# Nanobody substitutions against a Rhodopseudomonas ABM domain-containing protein

The target was an ABM domain-containing protein from Rhodopseudomonas.

Target sequence: METDQARAIHLKLRCRGPDGQDLIDYLREAAPFYQELPGVTIRLLRNVERPGEFVEIVEYATREAFDADQIRIAEDQQMLKLLGRWRALLTDPPVVEHYEDISTSIG

Starting nanobody, numbered sequentially along the chain: QVQLVESGGGLVQAGDSLRLSCAASGRTSSIALMGWFRQAPGKERERVASITSSGRRTDYADSVKGRFTISRDNAKRTLYLQMNTLKPEDTAVYYCAAFDGYEWTYWGQGTQVTVSS

Modelled complex:
């Protein structure tokens, strides 16, 4: 049986402006589009000590959802347009980390 | 932290086939996607083909669909591009690249492919 492990990408973000409201406004608009791909969920965490810093978490319910979204992120013209707007909100390139969800390993 | 080394380029005639290889080393576990790009003299670099780390999904530029095939051997950590029915307009430096989920961050040095008519 092929393993369909859930995955997550963490993007550690430093936003322009004092509290990152533009990122929040962007994701309110963009997250519905991101989540049109089945099995994709967006979470956003704000750093409580540095409010312009966030972790954007893209959760993938299956490996297939992850694979499909990687193609979309790299190559879909509407996604590339959205990501251009997203990039413009940041002071630096994000720190990108990949995770397997191994929560089932602990119960 | 990822190194990519291409090989297999050369001079061929129109209609010929050629197979490019790309050896990946380093911290490859975070690579989501690998691909081949090409750049002809005086032109912008363009994507040719891409493949997910699982190998389950591929994508191709319209100009190469049906002629080129991207594949990978995960055990050898090697990416391939099989190029069939080559045309003079395929002449370019071909680059292997790796996508980290945000950007095409890692690039090889390139290998020259020249297709004479």
């Amino acid at each position: 049986m092929e393993t369909d492990q859930a995955r997550a990408i963490h993007l550690k973000l430093r936003c322009r402006g004092p509290d990152g409201q533009d990122l929040i406004d962007y994701l309110r608009e963009a997250a519905p589009f991101y989540q049109e791909l089945p099995g994709v969920t967006i979470r956003l965490l704000r750093n409580v000590e540095r409010p312009g810093e966030f972790v954007e978490i893209v959760e993938y319910a299956t490996r297939e959802a992850f694979d499909a979204d990687q193609i979309r992120i790299a190559e879909d013209q509407q996604m590339l347009k959205l990501l251009g707007r997203w990039r413009a909100l940041l002071t630096d390139p994000p720190v990108v980390e990949h995770y397997e969800d191994i929560s089932t390993s602990i119960g | 932290q990822v190194q990519l080394v291409e090989s297999g380029g050369g001079l061929v005639q129109a209609g010929d086939s050629l197979r490019l290889s790309c050896a990946a080393s380093g911290r490859t576990s975070s690579i989501a996607l690998m691909g081949w790009f090409r750049q002809a003299p005086g032109k912008e670099r363009e994507r040719v083909a891409s493949i997910t780390s699982s190998g389950r999904r591929t994508d191709y530029a319209d100009s190469v669909k049906g002629r080129f095939t991207i594949s990978r051997d995960n055990a050898k950590r090697t990416l391939y591009l099989q190029m069939n029915t080559l045309k003079p307009e395929d002449t370019a430096v071909y680059y292997c690249a790796a996508f980290d989920g945000y950007e095409w961050t890692y690039w090889g040095q390139g290998t020259q492919v020249t297709v004479s008519s």

All structures here were computed, and every statement about binding reflects a prediction rather than a measurement.

## 1. S50→E

With S50→E in CDR2, the nanobody was a poorer predicted binder than the starting design, which remained the baseline. The serine had hydrogen-bonded to E75 on a target helix. The variant could not be placed reliably, so its contacts were unknown, but a likely explanation was that a small hydrogen-bond donor had become a longer, negatively charged side chain facing another carboxylate.

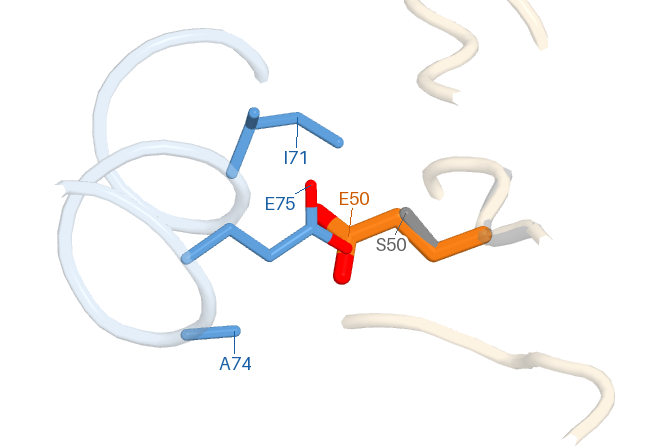
Binder S50→E, overlaid on the earlier design's pose near target I71, A74 and E75, with the old side chain in gray, the new one in orange and target residues in blue. The close-ups each come from a single predicted structure, whose polar contacts are dashed; a bond that most other predictions lack is treated as absent in the text.

## 2. S30→R

The CDR1 substitution S30→R left computed binding about where it was, and was not kept. S30 had rested against H98 on a target strand and made a backbone hydrogen bond to it. Arginine gave up that arrangement and hydrogen-bonded to the backbone of target V96, apparently an even trade.

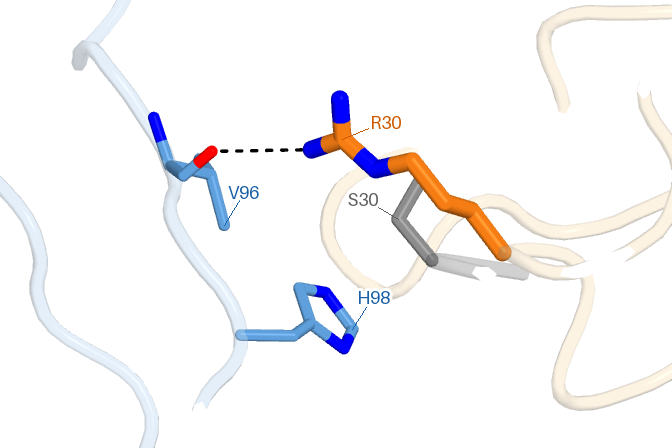
Binder S30→R beside target V96 and H98.

## 3. S53→E

S53→E, in CDR2, made no appreciable difference to predicted binding. The serine's hydrogen bond to target R63 was replaced by a salt bridge from the glutamate to target R7. An ion pair has to repay the cost of stripping water from both charges, which may be why it offered no advantage over the neutral bond. The baseline kept serine.

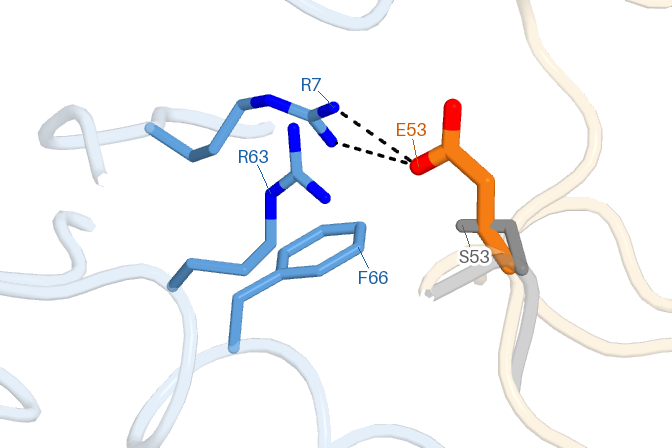
Binder S53→E with target R7, R63 and F66.

## 4. A32→S

The variant with A32→S in CDR1 was expected to be a stronger binder, and became the baseline. Alanine had sat against the target's helical residues F66 and Q70. Serine preserved that packing and added a hydrogen bond to Q70. The hydroxyl probably helped because it gave the glutamine amide a partner while taking up very little extra room.

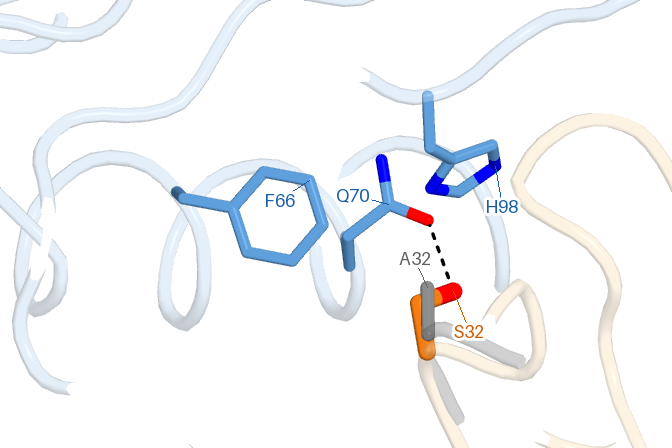
Binder A32→S among target F66, Q70 and H98.

## 5. S32→K

Computed binding fell sharply with S32→K, so serine stayed. No dependable model of this complex emerged. Serine had fitted against target F66 and Q70 while hydrogen-bonding to the latter, and a long lysine would plausibly have crowded that space, perhaps also burying a charge without a partner.

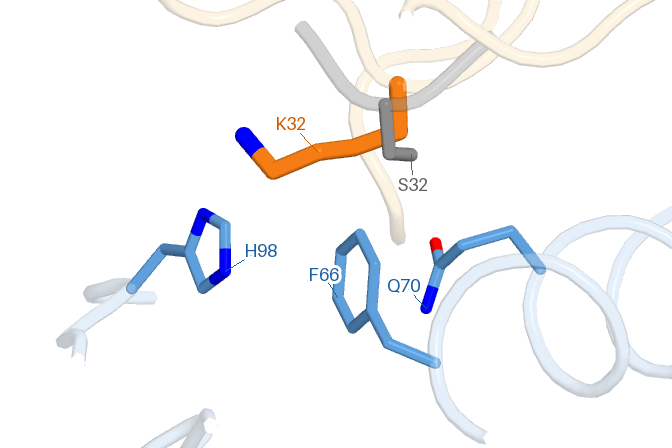
Binder S32→K in the vicinity of target F66, Q70 and H98.

## 6. L33→F

One residue further along CDR1, L33→F gave a much poorer predicted binder and was discarded. Leucine had lain against Q70 and I71 on the target helix. The variant's position on the target was too uncertain for contacts to be read. Since both side chains are hydrophobic, the likelier problem was shape: a broad, rigid ring may not have fitted where the branched leucine did.

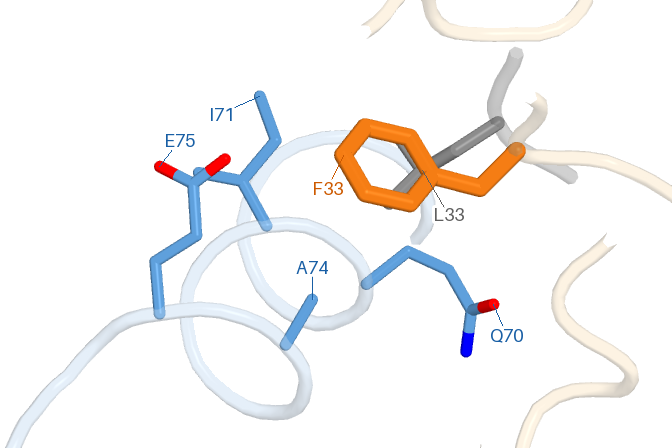
Binder L33→F near target Q70, I71, A74 and E75.

## 7. S32→L

The S32→L variant was expected to be a far weaker binder than the baseline, and it too lacked a reliable docking arrangement. Leucine could not supply serine's hydrogen bond to target Q70, but neither could the original alanine, which had been tolerated. With charged lysine and neutral leucine faring similarly, the simplest inference was that the space beside target F66 and Q70 admitted only a small side chain. S32 was retained.

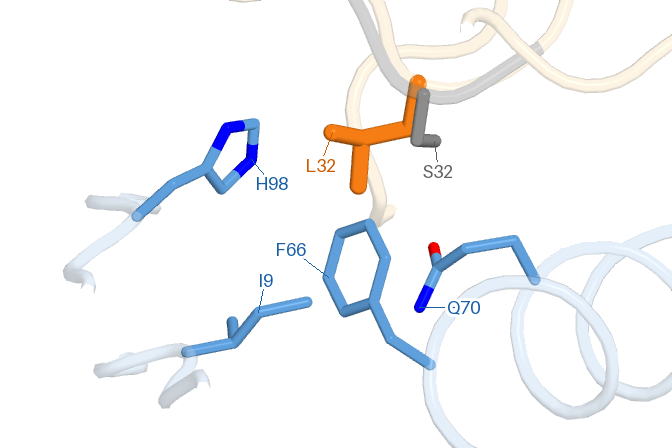
Binder S32→L with target I9, F66, Q70 and H98.

## 8. S30→K

Predicted binding was essentially unchanged by S30→K, and the baseline stood. Lysine still leaned on target H98, although the backbone hydrogen bond seen with serine was gone. As with arginine, a long, positive side chain was accommodated without benefit, suggesting that this part of CDR1 had much more room than position 32.

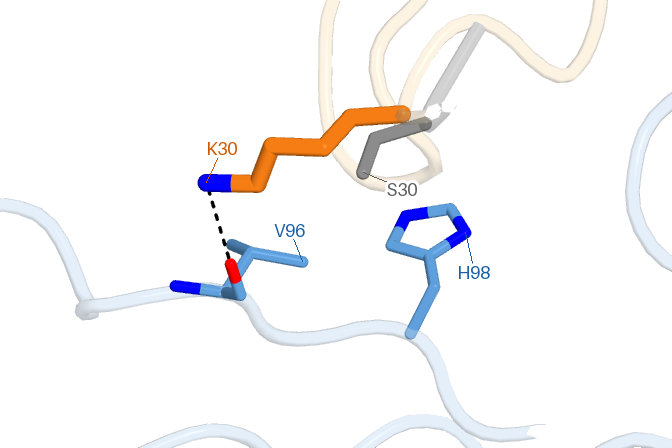
Binder S30→K next to target V96 and H98.

## 9. S54→D

Computed binding went down with S54→D in CDR2, and the substitution was dropped. Serine had hydrogen-bonded to target D67. Aspartate formed a salt bridge with target R63, but it also brought a negative charge close to D67, and binder R56 lost its salt bridge to target D4. The new ion pair seemingly could not make up for the repulsion and the lost bonds.

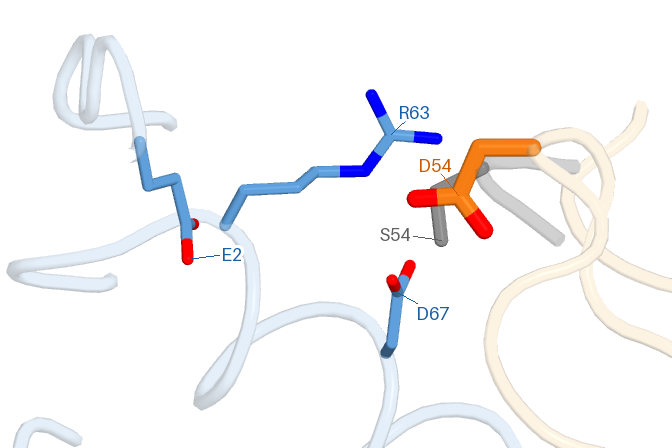
Binder S54→D with target E2, R63 and D67.

## 10. D59→S

D59→S, also in CDR2, produced a better predicted binder and was carried forward alongside S32. The aspartate had no persistent target contact in the baseline, although in the starting model it had lain close to the like-charged target E75. Serine hydrogen-bonded to E75. The improvement could have come from that bond, from removing a negative charge near the glutamate, or from both.

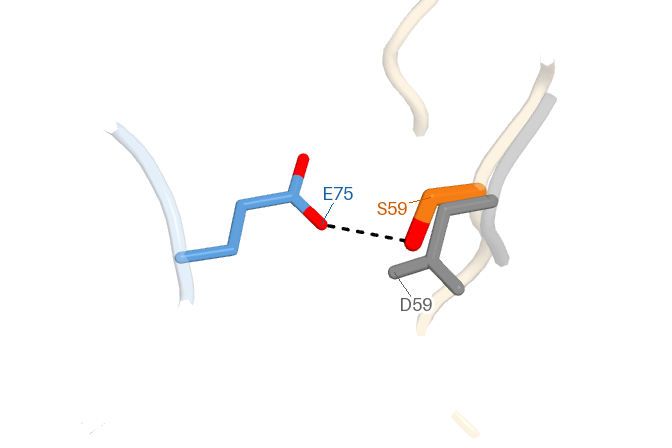
Binder D59→S beside target E75.

## 11. S30→T

The S30→T variant was expected to bind about as well as the baseline, and was not adopted. Threonine stayed against target H98 without serine's backbone hydrogen bond, and binder L33 lost its packing against target Q70. Neither loss registered in the outcome, consistent with a permissive position whose small rearrangements mattered little.

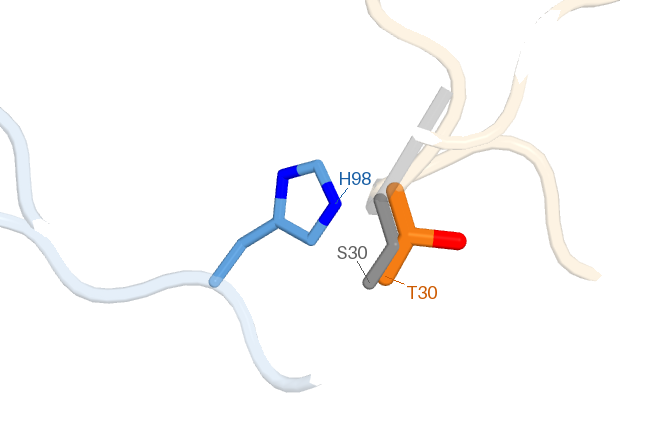
Binder S30→T against target H98.

## 12. Y102→R

In CDR3, Y102→R sent computed binding up, and it joined S32 and S59 in the baseline. Tyrosine had packed against target W86 and made a backbone hydrogen bond to target R87. Arginine kept both interactions and also reached L11 and V96 on the target's strands and I73 on a helix.

These added partners were all hydrophobic, and no salt bridge appeared. The gain therefore probably owed more to reach and flexibility than to charge, since arginine's methylene chain and flat guanidinium group can both lie against nonpolar surfaces.

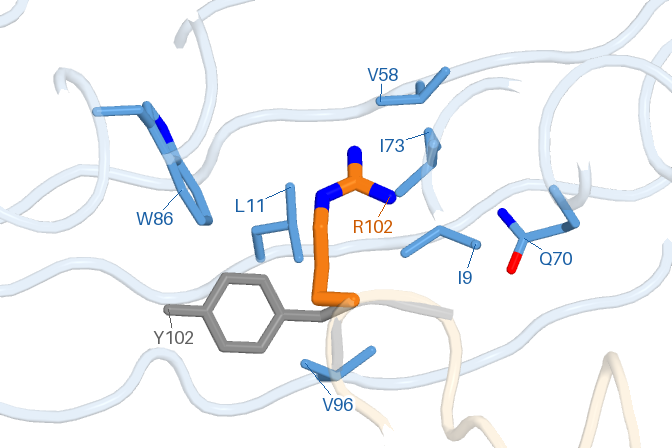
Binder Y102→R among target I9, L11, V58, Q70, I73, W86 and V96.

## 13. W104→V

A far poorer predicted binder resulted from W104→V in CDR3, so tryptophan remained. Its large ring had covered target A74, whereas valine made no lasting contact with the target. Elsewhere, binder S30 lost its packing on target H98, D100 its backbone hydrogen bond to H98, and L33 its contact with target I71.

Binder S59 newly touched I71, and R102 gained packing on target L83 and a salt bridge to target E56, but these did not compensate. Such widespread changes suggested that the tryptophan helped set the seating of the whole nanobody.

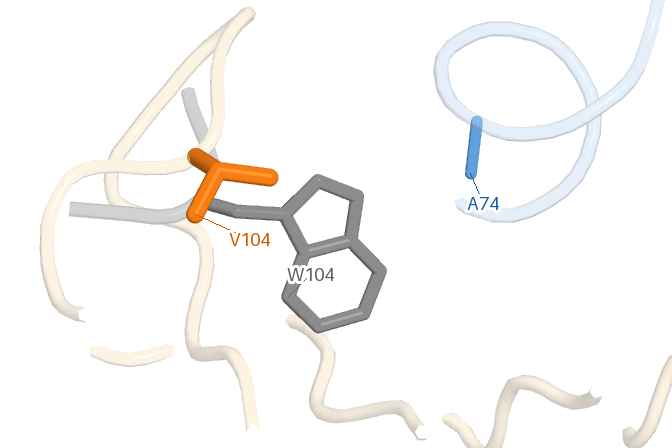
Binder W104→V near target A74.

## 14. G101→S

With G101→S in CDR3, the design was expected to be a weaker binder, and glycine was kept. Glycine had only grazed target I9, Q70, I73 and H98. Serine gained a hydrogen bond to H98, but its neighbours paid for it: binder D100 lost its backbone hydrogen bond to H98, and R102 no longer packed against target V96. Even a small side chain may have been enough to disturb the loop's close approach to the strand.

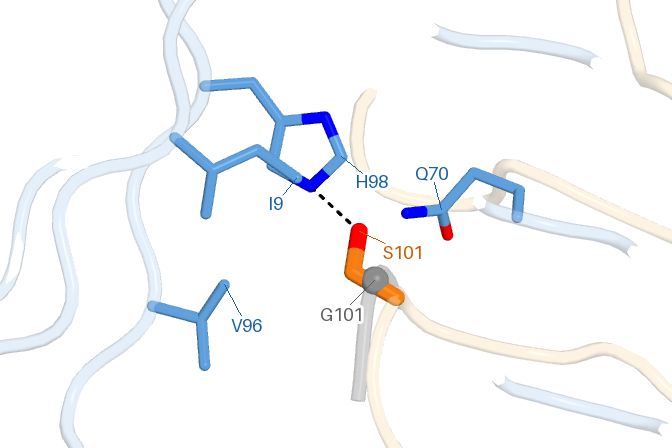
Binder G101→S with target I9, Q70, V96 and H98.

## 15. S30→A

Computed binding held steady with S30→A, and the baseline was left alone. Alanine reproduced both the packing against target H98 and the backbone hydrogen bond, so neither needed the serine hydroxyl. Taken with arginine, lysine and threonine, this indicated that side-chain identity counted for little here.

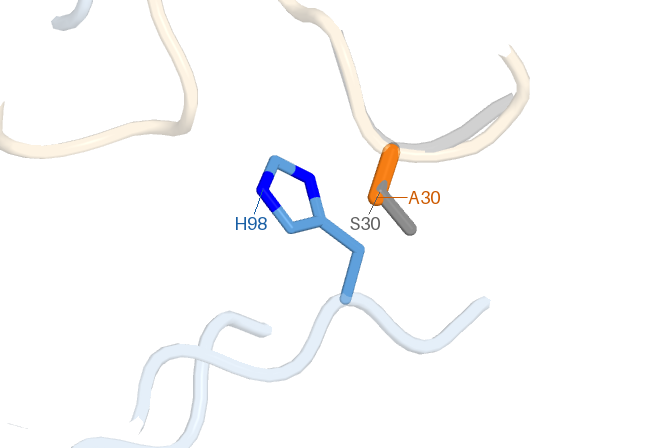
Binder S30→A beside target H98.

## 16. F99→T

The CDR3 substitution F99→T made a much poorer predicted binder and was not retained. Phenylalanine had packed against target I73 and A74, and threonine exchanged that nonpolar contact for a hydrogen bond to target Q70.

The binder's framework residue R47 shifted its packing from target E75 to A74 and hydrogen-bonded to the A74 backbone. Binder S50 lost its bond to E75, while S59 gained the contact with target I71 that L33 lost. The ring had probably both buried hydrophobic surface and held the surrounding residues in register along the helix.

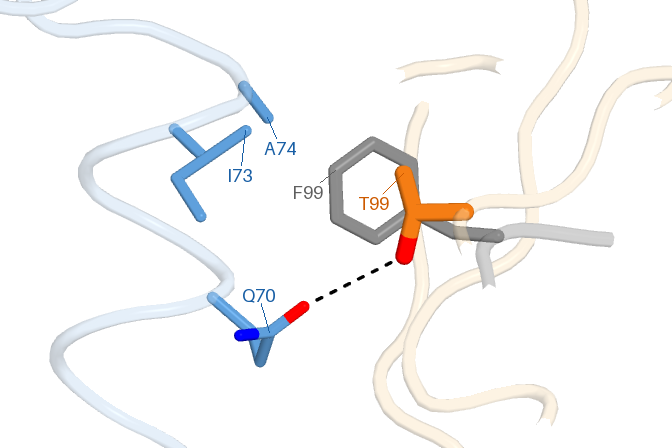
Binder F99→T with target Q70, I73 and A74.

## 17. R56→K

R56→K in CDR2 gave a comparable predicted binder, so the baseline kept arginine. R56 had formed a salt bridge with D4 in a target loop, while lysine found no consistent partner. That ion pair apparently contributed little, which also suggested that its loss had not been the main problem with S54→D.

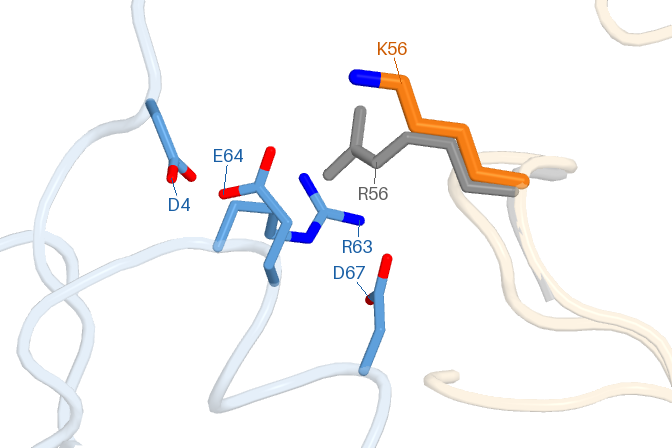
Binder R56→K near target D4, R63, E64 and D67.

## The final design

The best design overall carried A32→S + D59→S + Y102→R. It was expected to be a far stronger binder than the starting nanobody, and its interface was modelled with confidence.

Final sequence: QVQLVESGGGLVQAGDSLRLSCAASGRTSSISLMGWFRQAPGKERERVASITSSGRRTSYADSVKGRFTISRDNAKRTLYLQMNTLKPEDTAVYYCAAFDGREWTYWGQGTQVTVSS

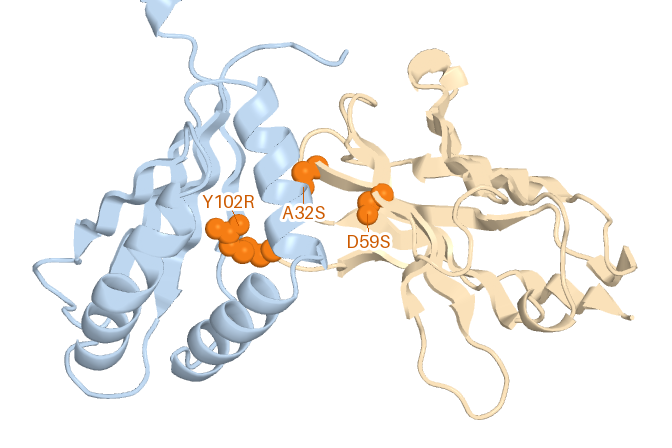
The whole final complex, with the target in pale blue, the binder in pale orange and the side chains that differ from the start as orange spheres.

## What the predictions favored against this target

The modelled interface centred on the target's helical surface from F66 to E75, and the predictions favored a close fit to it. Binder F99 and W104 supplied large aromatic side chains around target I73 and A74, and shrinking either was very costly. Leucine suited binder position 33, against target Q70 and I71, far better than phenylalanine. Position 32 needed to be small, with serine preferred, probably for its bond to Q70.

Facing the target's acidic D67 and E75, the predictions favored small, neutral hydrogen-bond donors: serine at binder positions 50, 54 and 59. Carboxylates were the side chains to avoid there, even when one gained a salt bridge to a nearby arginine.

In CDR3, glycine was preferred at 101, and arginine at 102 reached across target L11, I73, W86 and V96. Binder R47 and E103 formed salt bridges with target E75 and R87, respectively, but were never varied. Positions 30, 53 and 56 tolerated the substitutions tried without benefiting. Overall, the predictions favored adding contacts while preserving the existing fit, and disfavored gaining a polar bond at the expense of packing or neighbouring backbone bonds.